# Fitting an antibody to a KTSC domain, one edit at a time

The target here is a KTSC domain-containing protein from Enterobacterales, a small protein whose sequence may be one domain of something larger. The binder is an antibody Fv, a heavy and a light variable domain working together. Each round changed one or more residues in the best design so far, called the parent, and an edited design became the new parent only if it was predicted to bind better. The structures and outcomes below were all computed, not measured, and real binding may differ.

Target sequence: MERYKNLGGTSGVVCYEIAGDAITVEFQDGSAYLYNSMKPGLRAVQQMQQLASTGRGLNSFINTRVRKNYARKLR

Starting design: VH: QVQLVQSGAEVKKPGASVKVSCKASGYSFTNSIFHWVRQAPGQGLEWMGTIAANSGGANYAQKFQGRVSMTRDTSTSTVYMELSSLRYEDTAVYYCAREYSRYDDSDDDSQVLRLAYWGQGTLVTVSS VL: QSVLTQPASVSGSPGQSITISCTGTSSDVRRLAYVSWYQQHPGKAPKLMIYEDSKRPSGVSSRFSGSKSGNTASLTISGLQAEDEADYYCFSEFTVSSLVFGGGTKLTVL

Residues are numbered straight along each chain as shown, not by an antibody numbering scheme.

In the starting model, the two chains split the site between them. The heavy chain's second loop reached the target's loop residues: Asn54 hydrogen-bonded to Ser37 and packed against Met38, while Ser55 hydrogen-bonded to Asp21. In the heavy chain's long third loop, Glu99 formed a salt bridge with target Arg72. The light chain lay along the strands. Its Tyr34 packed on target Lys73 and Leu74, Glu93 formed a salt bridge with Arg72 and touched Leu74, and Thr95, Val96 and Ser97 clustered around Glu17 and its neighbors.

## Round 1: heavy Ile33 to phenylalanine, heavy Asp107 to glutamate

With phenylalanine in place of heavy Ile33 and glutamate in place of heavy Asp107, the complex was predicted to form less readily, so the parent stayed. Ile33, in the first loop, had packed on target Met38, and Asp107, in the third, had rested against target Lys68. Glutamate keeps the negative charge, and phenylalanine is greasy like isoleucine but bulkier. The extra size may have been awkward to place, but the model gave no dependable pose for the variant, and the two edits can't be separated.

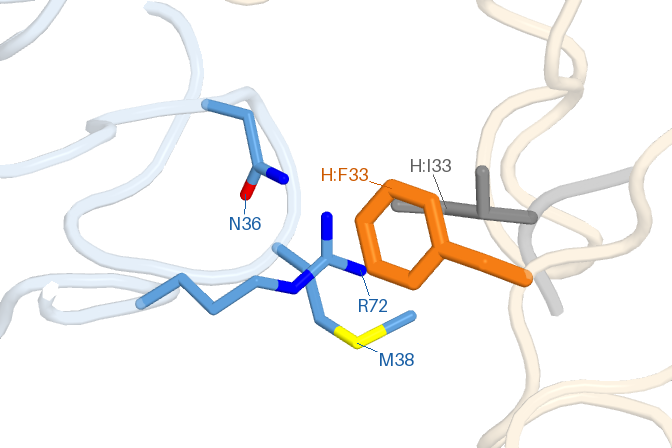
Phenylalanine (orange) in place of heavy Ile33 (gray), with target Asn36, Met38 and Arg72 in blue. In every panel, a dashed line is a polar contact in that particular model; some don't hold up in repeat predictions, and the text doesn't count them.

## Round 2: heavy Asn31 to isoleucine

The effect of isoleucine in place of heavy Asn31 was a predicted reduction in binding, and the parent was kept. Asn31 sits in the first loop, where it only grazed target Met38. The edit traded a polar side chain for a greasy one at the margin of the interface. With so little contact beforehand and no reliable pose afterward, the contacts don't explain the loss.

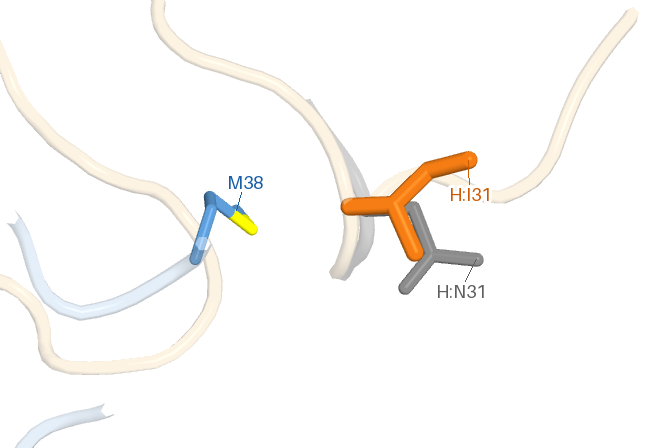
Isoleucine in place of heavy Asn31, laid onto the earlier design's pose near target Met38.

## Round 3: heavy Ser55 to lysine, light Thr95 to glutamine

Binding with lysine in place of heavy Ser55 and glutamine in place of light Thr95 was predicted to be weaker, and the parent stood. Ser55 had hydrogen-bonded to target Asp21, an acid that a lysine might be expected to like. Thr95, in the light chain's third loop, had packed among target Met1, Glu17 and Thr24 and hydrogen-bonded to Glu17. Glutamine is longer and may fit that spot less well, but the new pose was unreliable and either edit could be responsible.

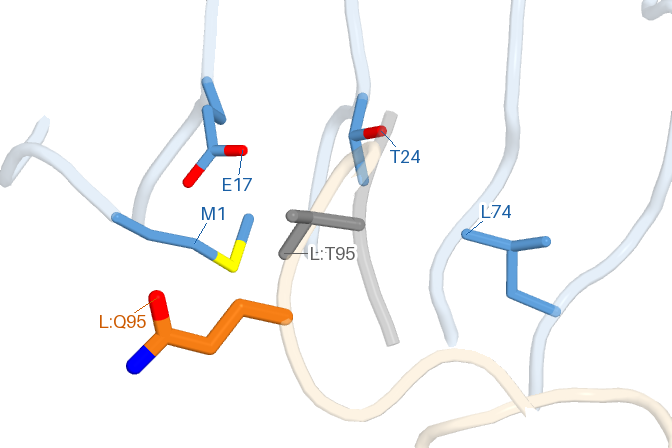
Glutamine in place of light Thr95, laid onto the earlier design's pose beside target Met1, Glu17, Thr24 and Leu74.

## Round 4: light Glu93 to valine

The variant with valine in place of light Glu93 was predicted to bind far more strongly than the parent, and it became the new parent. Glu93 had paired its charge with target Arg72 while packing on Leu74. Valine gave up the salt bridge and kept the leucine contact. A likely reason is that a charged group is costly to hold against a greasy leucine, and that the salt bridge didn't repay the cost. Arg72 still had heavy Glu99 as a partner, and the backbone of heavy Tyr100 now hydrogen-bonded to it as well.

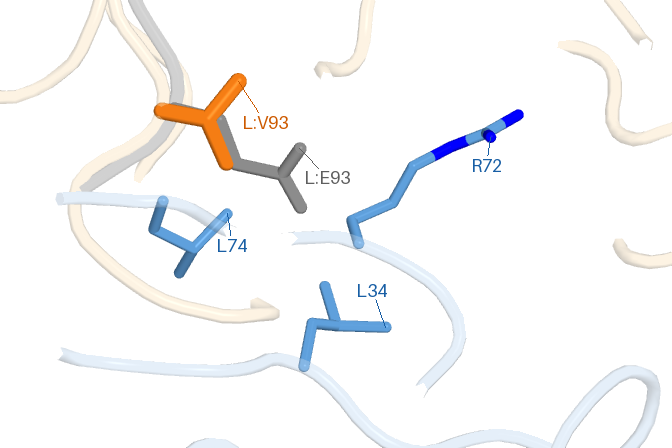
Valine in place of light Glu93, near target Leu34, Arg72 and Leu74.

## Round 5: heavy Gly57 to serine, light Val93 to glutamate, light Thr95 to serine

With serine in place of heavy Gly57, glutamate in place of light Val93 and serine in place of light Thr95, the complex was predicted to form far less readily, and the parent stayed. This put back the glutamate that round 4 had removed, which makes it the chief suspect. Gly57 had barely reached target Asp21, and serine at light position 95 keeps threonine's hydroxyl. Still, the three changes came together and the model settled on no dependable pose.

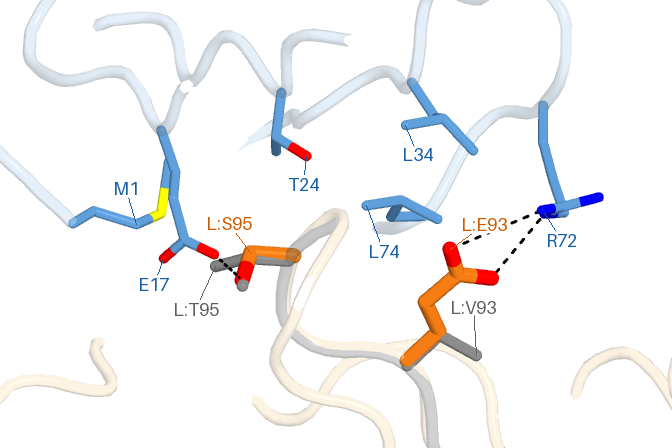
Serine in place of light Thr95 and glutamate in place of light Val93, with target Met1, Glu17, Thr24, Leu34, Arg72 and Leu74.

## Round 6: heavy Gln111 to lysine, light Thr95 to serine

The effect of lysine in place of heavy Gln111 and serine in place of light Thr95 was a predicted improvement, and the pair was carried forward. Gln111, late in the heavy chain's third loop, packed on target Tyr70 and paired backbone to backbone with Lys73. Lysine kept both contacts, and its side chain also hydrogen-bonded to the backbone of Lys68 and Tyr70. Those new bonds may outweigh the nearby positive charge of target Lys39. Serine at light position 95 held the same contacts as threonine, so the lysine looks like the more likely source of the gain, though neither edit was tested alone.

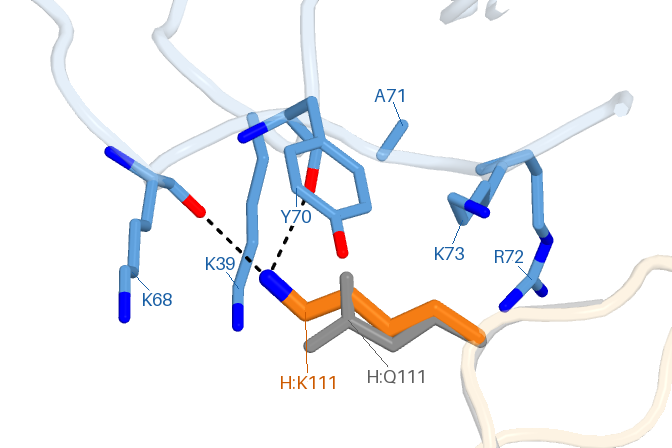
Lysine in place of heavy Gln111, with target Lys39, Lys68, Tyr70, Ala71, Arg72 and Lys73.

## Round 7: heavy Asn59 to valine, light Val93 to glutamine, light Ser98 to threonine

Binding was predicted to be stronger with valine in place of heavy Asn59, glutamine in place of light Val93 and threonine in place of light Ser98, and this design became the parent. Valine packed on target Ala19 just as Asn59 had, and a greasy side chain is a natural match for alanine. Glutamine kept the contact with Leu74, this time with a polar but uncharged group. Threonine at light position 98, like the serine before it, only skirted Glu17. The contacts hardly changed, so they don't show which edit helped.

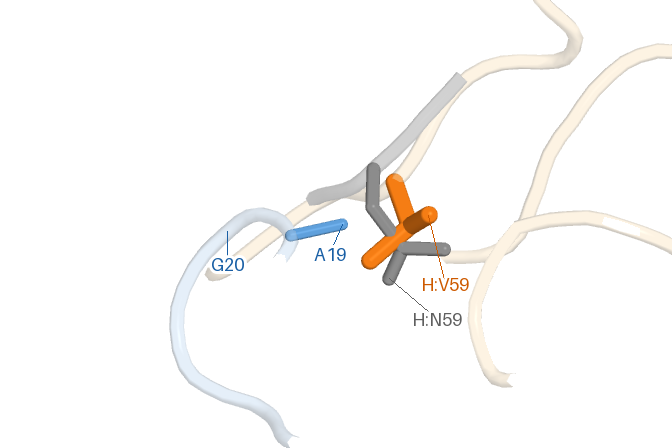
Valine in place of heavy Asn59, beside target Ala19 and Gly20.

## Round 8: heavy Lys111 to tyrosine

The variant with tyrosine in place of heavy Lys111 was predicted to bind less strongly than the parent, which was retained. Tyrosine still packed on target Tyr70 and kept the backbone pairing with Lys73, but the side-chain hydrogen bonds to the backbone of Lys68 and Tyr70 were gone. Their loss probably explains the drop. The backbone bond from heavy Tyr100 to Arg72 disappeared too.

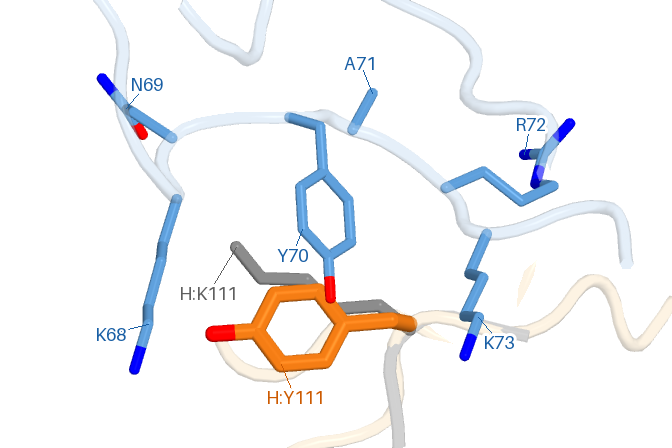
Tyrosine in place of heavy Lys111, with target Lys68, Asn69, Tyr70, Ala71, Arg72 and Lys73.

## Round 9: light Ser95 to arginine

With arginine in place of light Ser95, the complex was predicted to form far less readily, and the parent stayed. On paper the edit looks attractive: arginine made a salt bridge with target Glu17 and packed on Met1, Glu17 and Thr24, where serine had offered a hydrogen bond and a lighter touch. The listed contacts therefore don't account for the result. One possibility is that so large a side chain strains a spot that suits a small one.

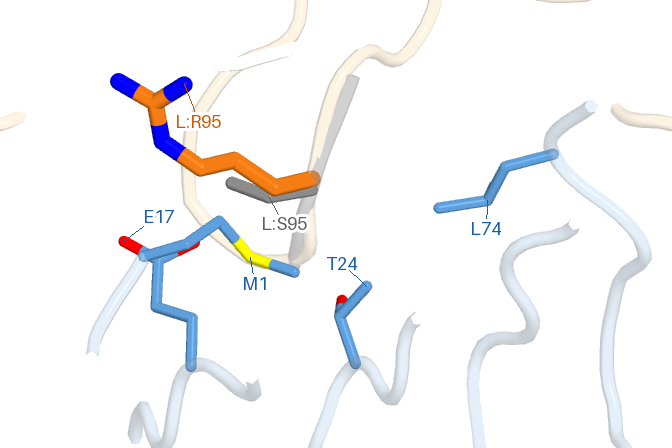
Arginine in place of light Ser95, among target Met1, Glu17, Thr24 and Leu74.

## Round 10: heavy Asn54 to methionine, light Val96 to tyrosine

The effect of methionine in place of heavy Asn54 and tyrosine in place of light Val96 was a large predicted reduction, so neither was kept. Asn54 had hydrogen-bonded to both the side chain and the backbone of target Ser37, bonds that methionine's greasy side chain can't replace. Tyrosine at light position 96 still lay on Ala19, Ala22 and Leu34, but it lost the packing on Glu17 and the backbone bond to Thr24. Both sites suffered, and the blame can't be divided between them.

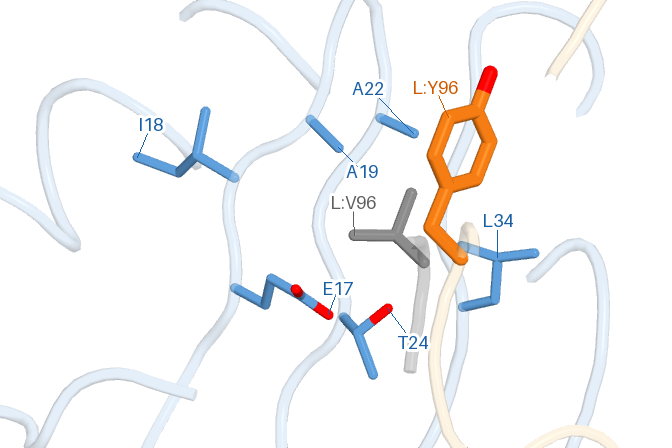
Tyrosine in place of light Val96, with target Glu17, Ile18, Ala19, Ala22, Thr24 and Leu34.

## Round 11: heavy Lys111 to tyrosine, light Tyr34 to leucine

Binding with tyrosine in place of heavy Lys111 and leucine in place of light Tyr34 was predicted to be weaker, and the parent held. This time the tyrosine hydrogen-bonded to target Lys39, yet the bonds to the backbone of Lys68 and Tyr70 were again missing. Leucine kept its backbone pairing with Leu74 but no longer covered Lys73 and Arg75, as the larger tyrosine had. Since the heavy-chain edit was already unfavorable alone, leucine's share is unclear.

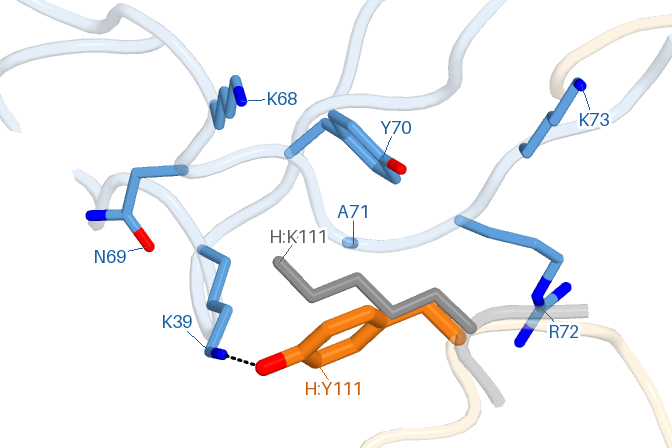
Tyrosine in place of heavy Lys111, with target Lys39, Lys68, Asn69, Tyr70, Ala71, Arg72 and Lys73.

## Round 12: heavy Ile33 to serine, heavy Arg102 to glutamate

The variant with serine in place of heavy Ile33 and glutamate in place of heavy Arg102 was predicted to bind about as strongly as the parent, which stayed in place. Serine nearly let go of target Met38. Glutamate removed a positive charge that had sat close to target Lys39, but it formed no salt bridge in exchange. Either both positions matter little, or a small loss and a small gain canceled out.

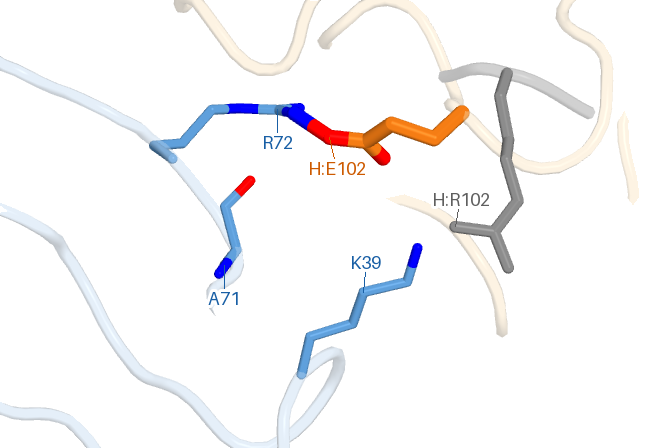
Glutamate in place of heavy Arg102, near target Lys39, Ala71 and Arg72.

## Round 13: heavy Lys111 to methionine, light Phe94 to serine

With methionine in place of heavy Lys111 and serine in place of light Phe94, the complex was predicted to form far less readily, and the parent remained. Methionine kept the packing on target Tyr70 and the backbone pairing with Lys73, but it can't make lysine's side-chain hydrogen bonds. At light position 94, the backbone bond to Arg75 was lost, leaving no steady contact. Either loss could have hurt, and the pair doesn't say which did more.

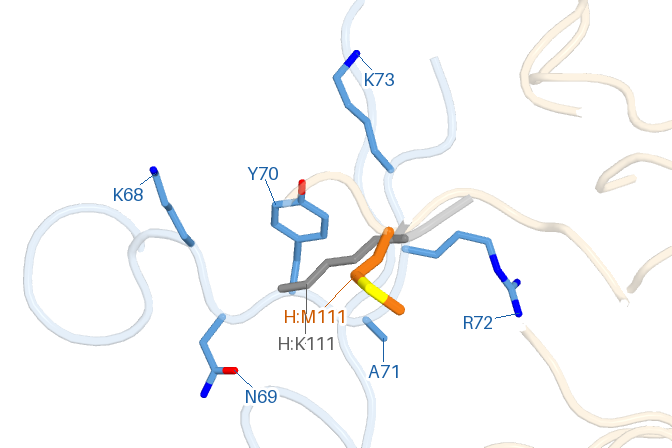
Methionine in place of heavy Lys111, with target Lys68, Asn69, Tyr70, Ala71, Arg72 and Lys73.

## Round 14: light Ser95 to histidine

The effect of histidine in place of light Ser95 was a predicted reduction, and the parent was kept. Histidine packed on target Met1, Glu17 and Thr24, but serine's hydrogen bond to Glu17 was lost. So were both bonds from neighboring light Ser97 to the same glutamate. The bulkier ring probably disturbed this small polar cluster.

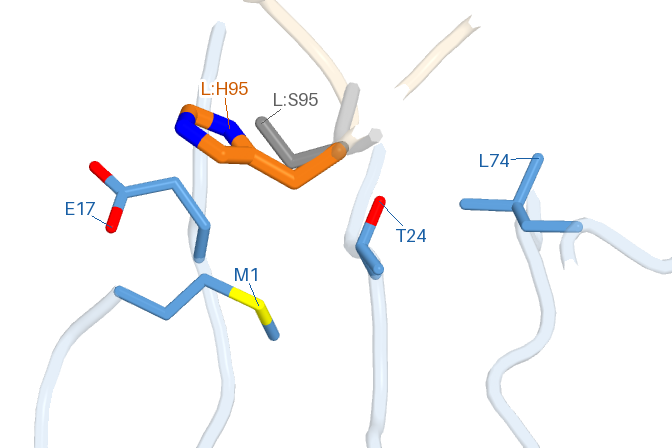
Histidine in place of light Ser95, with target Met1, Glu17, Thr24 and Leu74.

## Round 15: heavy Ser55 to isoleucine

Binding with isoleucine in place of heavy Ser55 was predicted to be about the same, so the parent did not change. In the parent, Ser55 hydrogen-bonded to target Ser37. Isoleucine gave that up and packed on Asp21, Ser37 and Leu42 instead. The added greasy contact may roughly have paid for the missing bond.

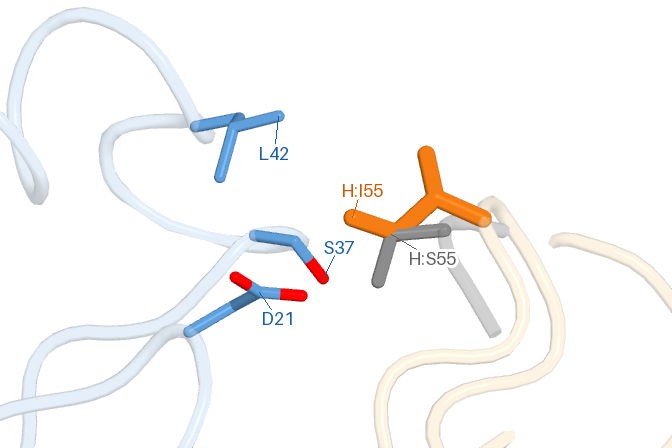
Isoleucine in place of heavy Ser55, with target Asp21, Ser37 and Leu42.

## Round 16: light Tyr34 to histidine, light Phe94 to leucine

The variant with histidine in place of light Tyr34 and leucine in place of light Phe94 was predicted to bind less strongly than the parent, which stayed. Histidine kept the backbone pairing with target Leu74 but lost tyrosine's packing on Lys73, Leu74 and Arg75. Leucine at position 94 preserved the backbone bond to Arg75. That points toward the missing tyrosine, though the two edits were not separated.

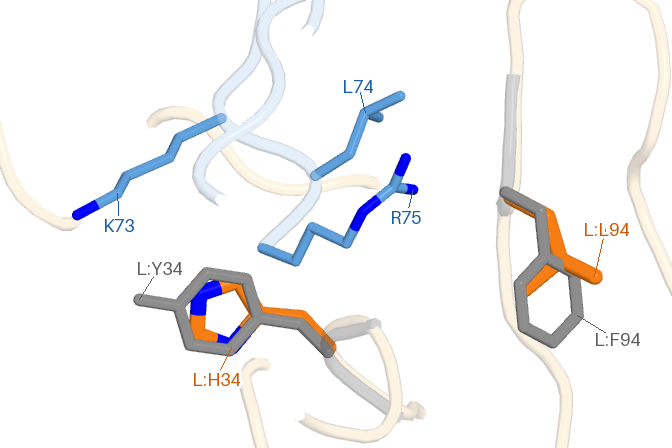
Histidine in place of light Tyr34 and leucine in place of light Phe94, near target Lys73, Leu74 and Arg75.

## Round 17: heavy Val112 to threonine, light Arg30 to isoleucine, light Ser95 to arginine

With threonine in place of heavy Val112, isoleucine in place of light Arg30 and arginine in place of light Ser95, the complex was predicted to form far less readily, and the parent was kept. The arginine again made a salt bridge with target Glu17, and, as in round 9, that came with a large predicted loss. Val112 and Arg30 had been marginal, and their replacements gained nothing of note, so arginine is the likeliest cause.

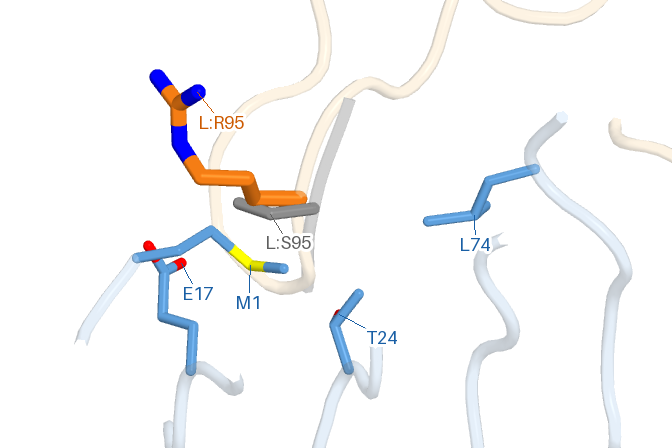
Arginine in place of light Ser95, with target Met1, Glu17, Thr24 and Leu74.

## The best design

The parent set in round 7 was never displaced. It differs from the starting design by valine at heavy position 59, lysine at heavy 111, glutamine at light 93, serine at light 95 and threonine at light 98, and it is predicted to bind far more strongly than the start.

Final design: VH: QVQLVQSGAEVKKPGASVKVSCKASGYSFTNSIFHWVRQAPGQGLEWMGTIAANSGGAVYAQKFQGRVSMTRDTSTSTVYMELSSLRYEDTAVYYCAREYSRYDDSDDDSKVLRLAYWGQGTLVTVSS VL: QSVLTQPASVSGSPGQSITISCTGTSSDVRRLAYVSWYQQHPGKAPKLMIYEDSKRPSGVSSRFSGSKSGNTASLTISGLQAEDEADYYCFSQFSVSTLVFGGGTKLTVL

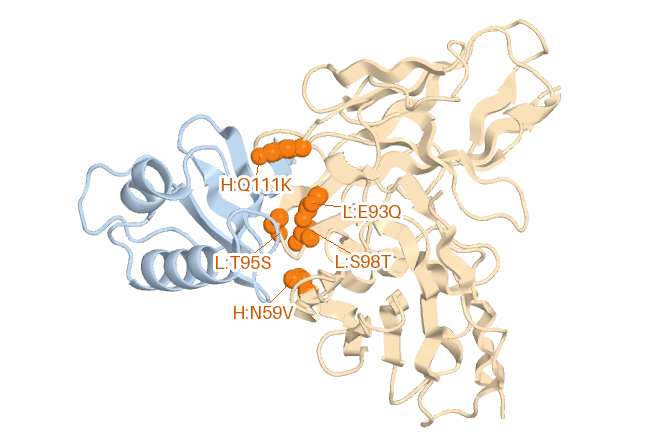
The whole final complex, with the target in pale blue, the binder in pale orange and the side chains that differ from the start as orange spheres.

## What this target wants from a binder

The predictions favor an uncharged side chain at light position 93, against target Leu74. Valine did far better than glutamate there, and glutamine also served, though it arrived with other edits. A salt bridge to Arg72 from this position was not worth keeping.

Light position 95, beside Glu17, favors something small with a hydroxyl, serine or threonine. Arginine and histidine each did worse alone, and glutamine did worse in company. An extra charge pair with Glu17 is no guarantee of a gain.

Heavy position 111 favors lysine, whose side chain reaches the backbone of Lys68 and Tyr70. Tyrosine did worse alone, and methionine was part of a losing pair.

The evidence is softer elsewhere. Tyrosine at light position 34 seems useful for covering Lys73, Leu74 and Arg75, and the backbone bond from light position 94 to Arg75 looks worth protecting. Asparagine at heavy 54, for Ser37, and valine at light 96, among Ala19, Ala22 and Leu34, are best left alone, although they were only changed together. Valine at heavy 59 suits Ala19, but its own contribution was never isolated.

Heavy position 55 has some freedom, since isoleucine matched serine, though lysine appeared in a losing pair. Heavy 33 and 102 accepted serine and glutamate together without a predicted cost. Overall, the predictions favor small, well-matched contacts along the strands over bulk or added charge.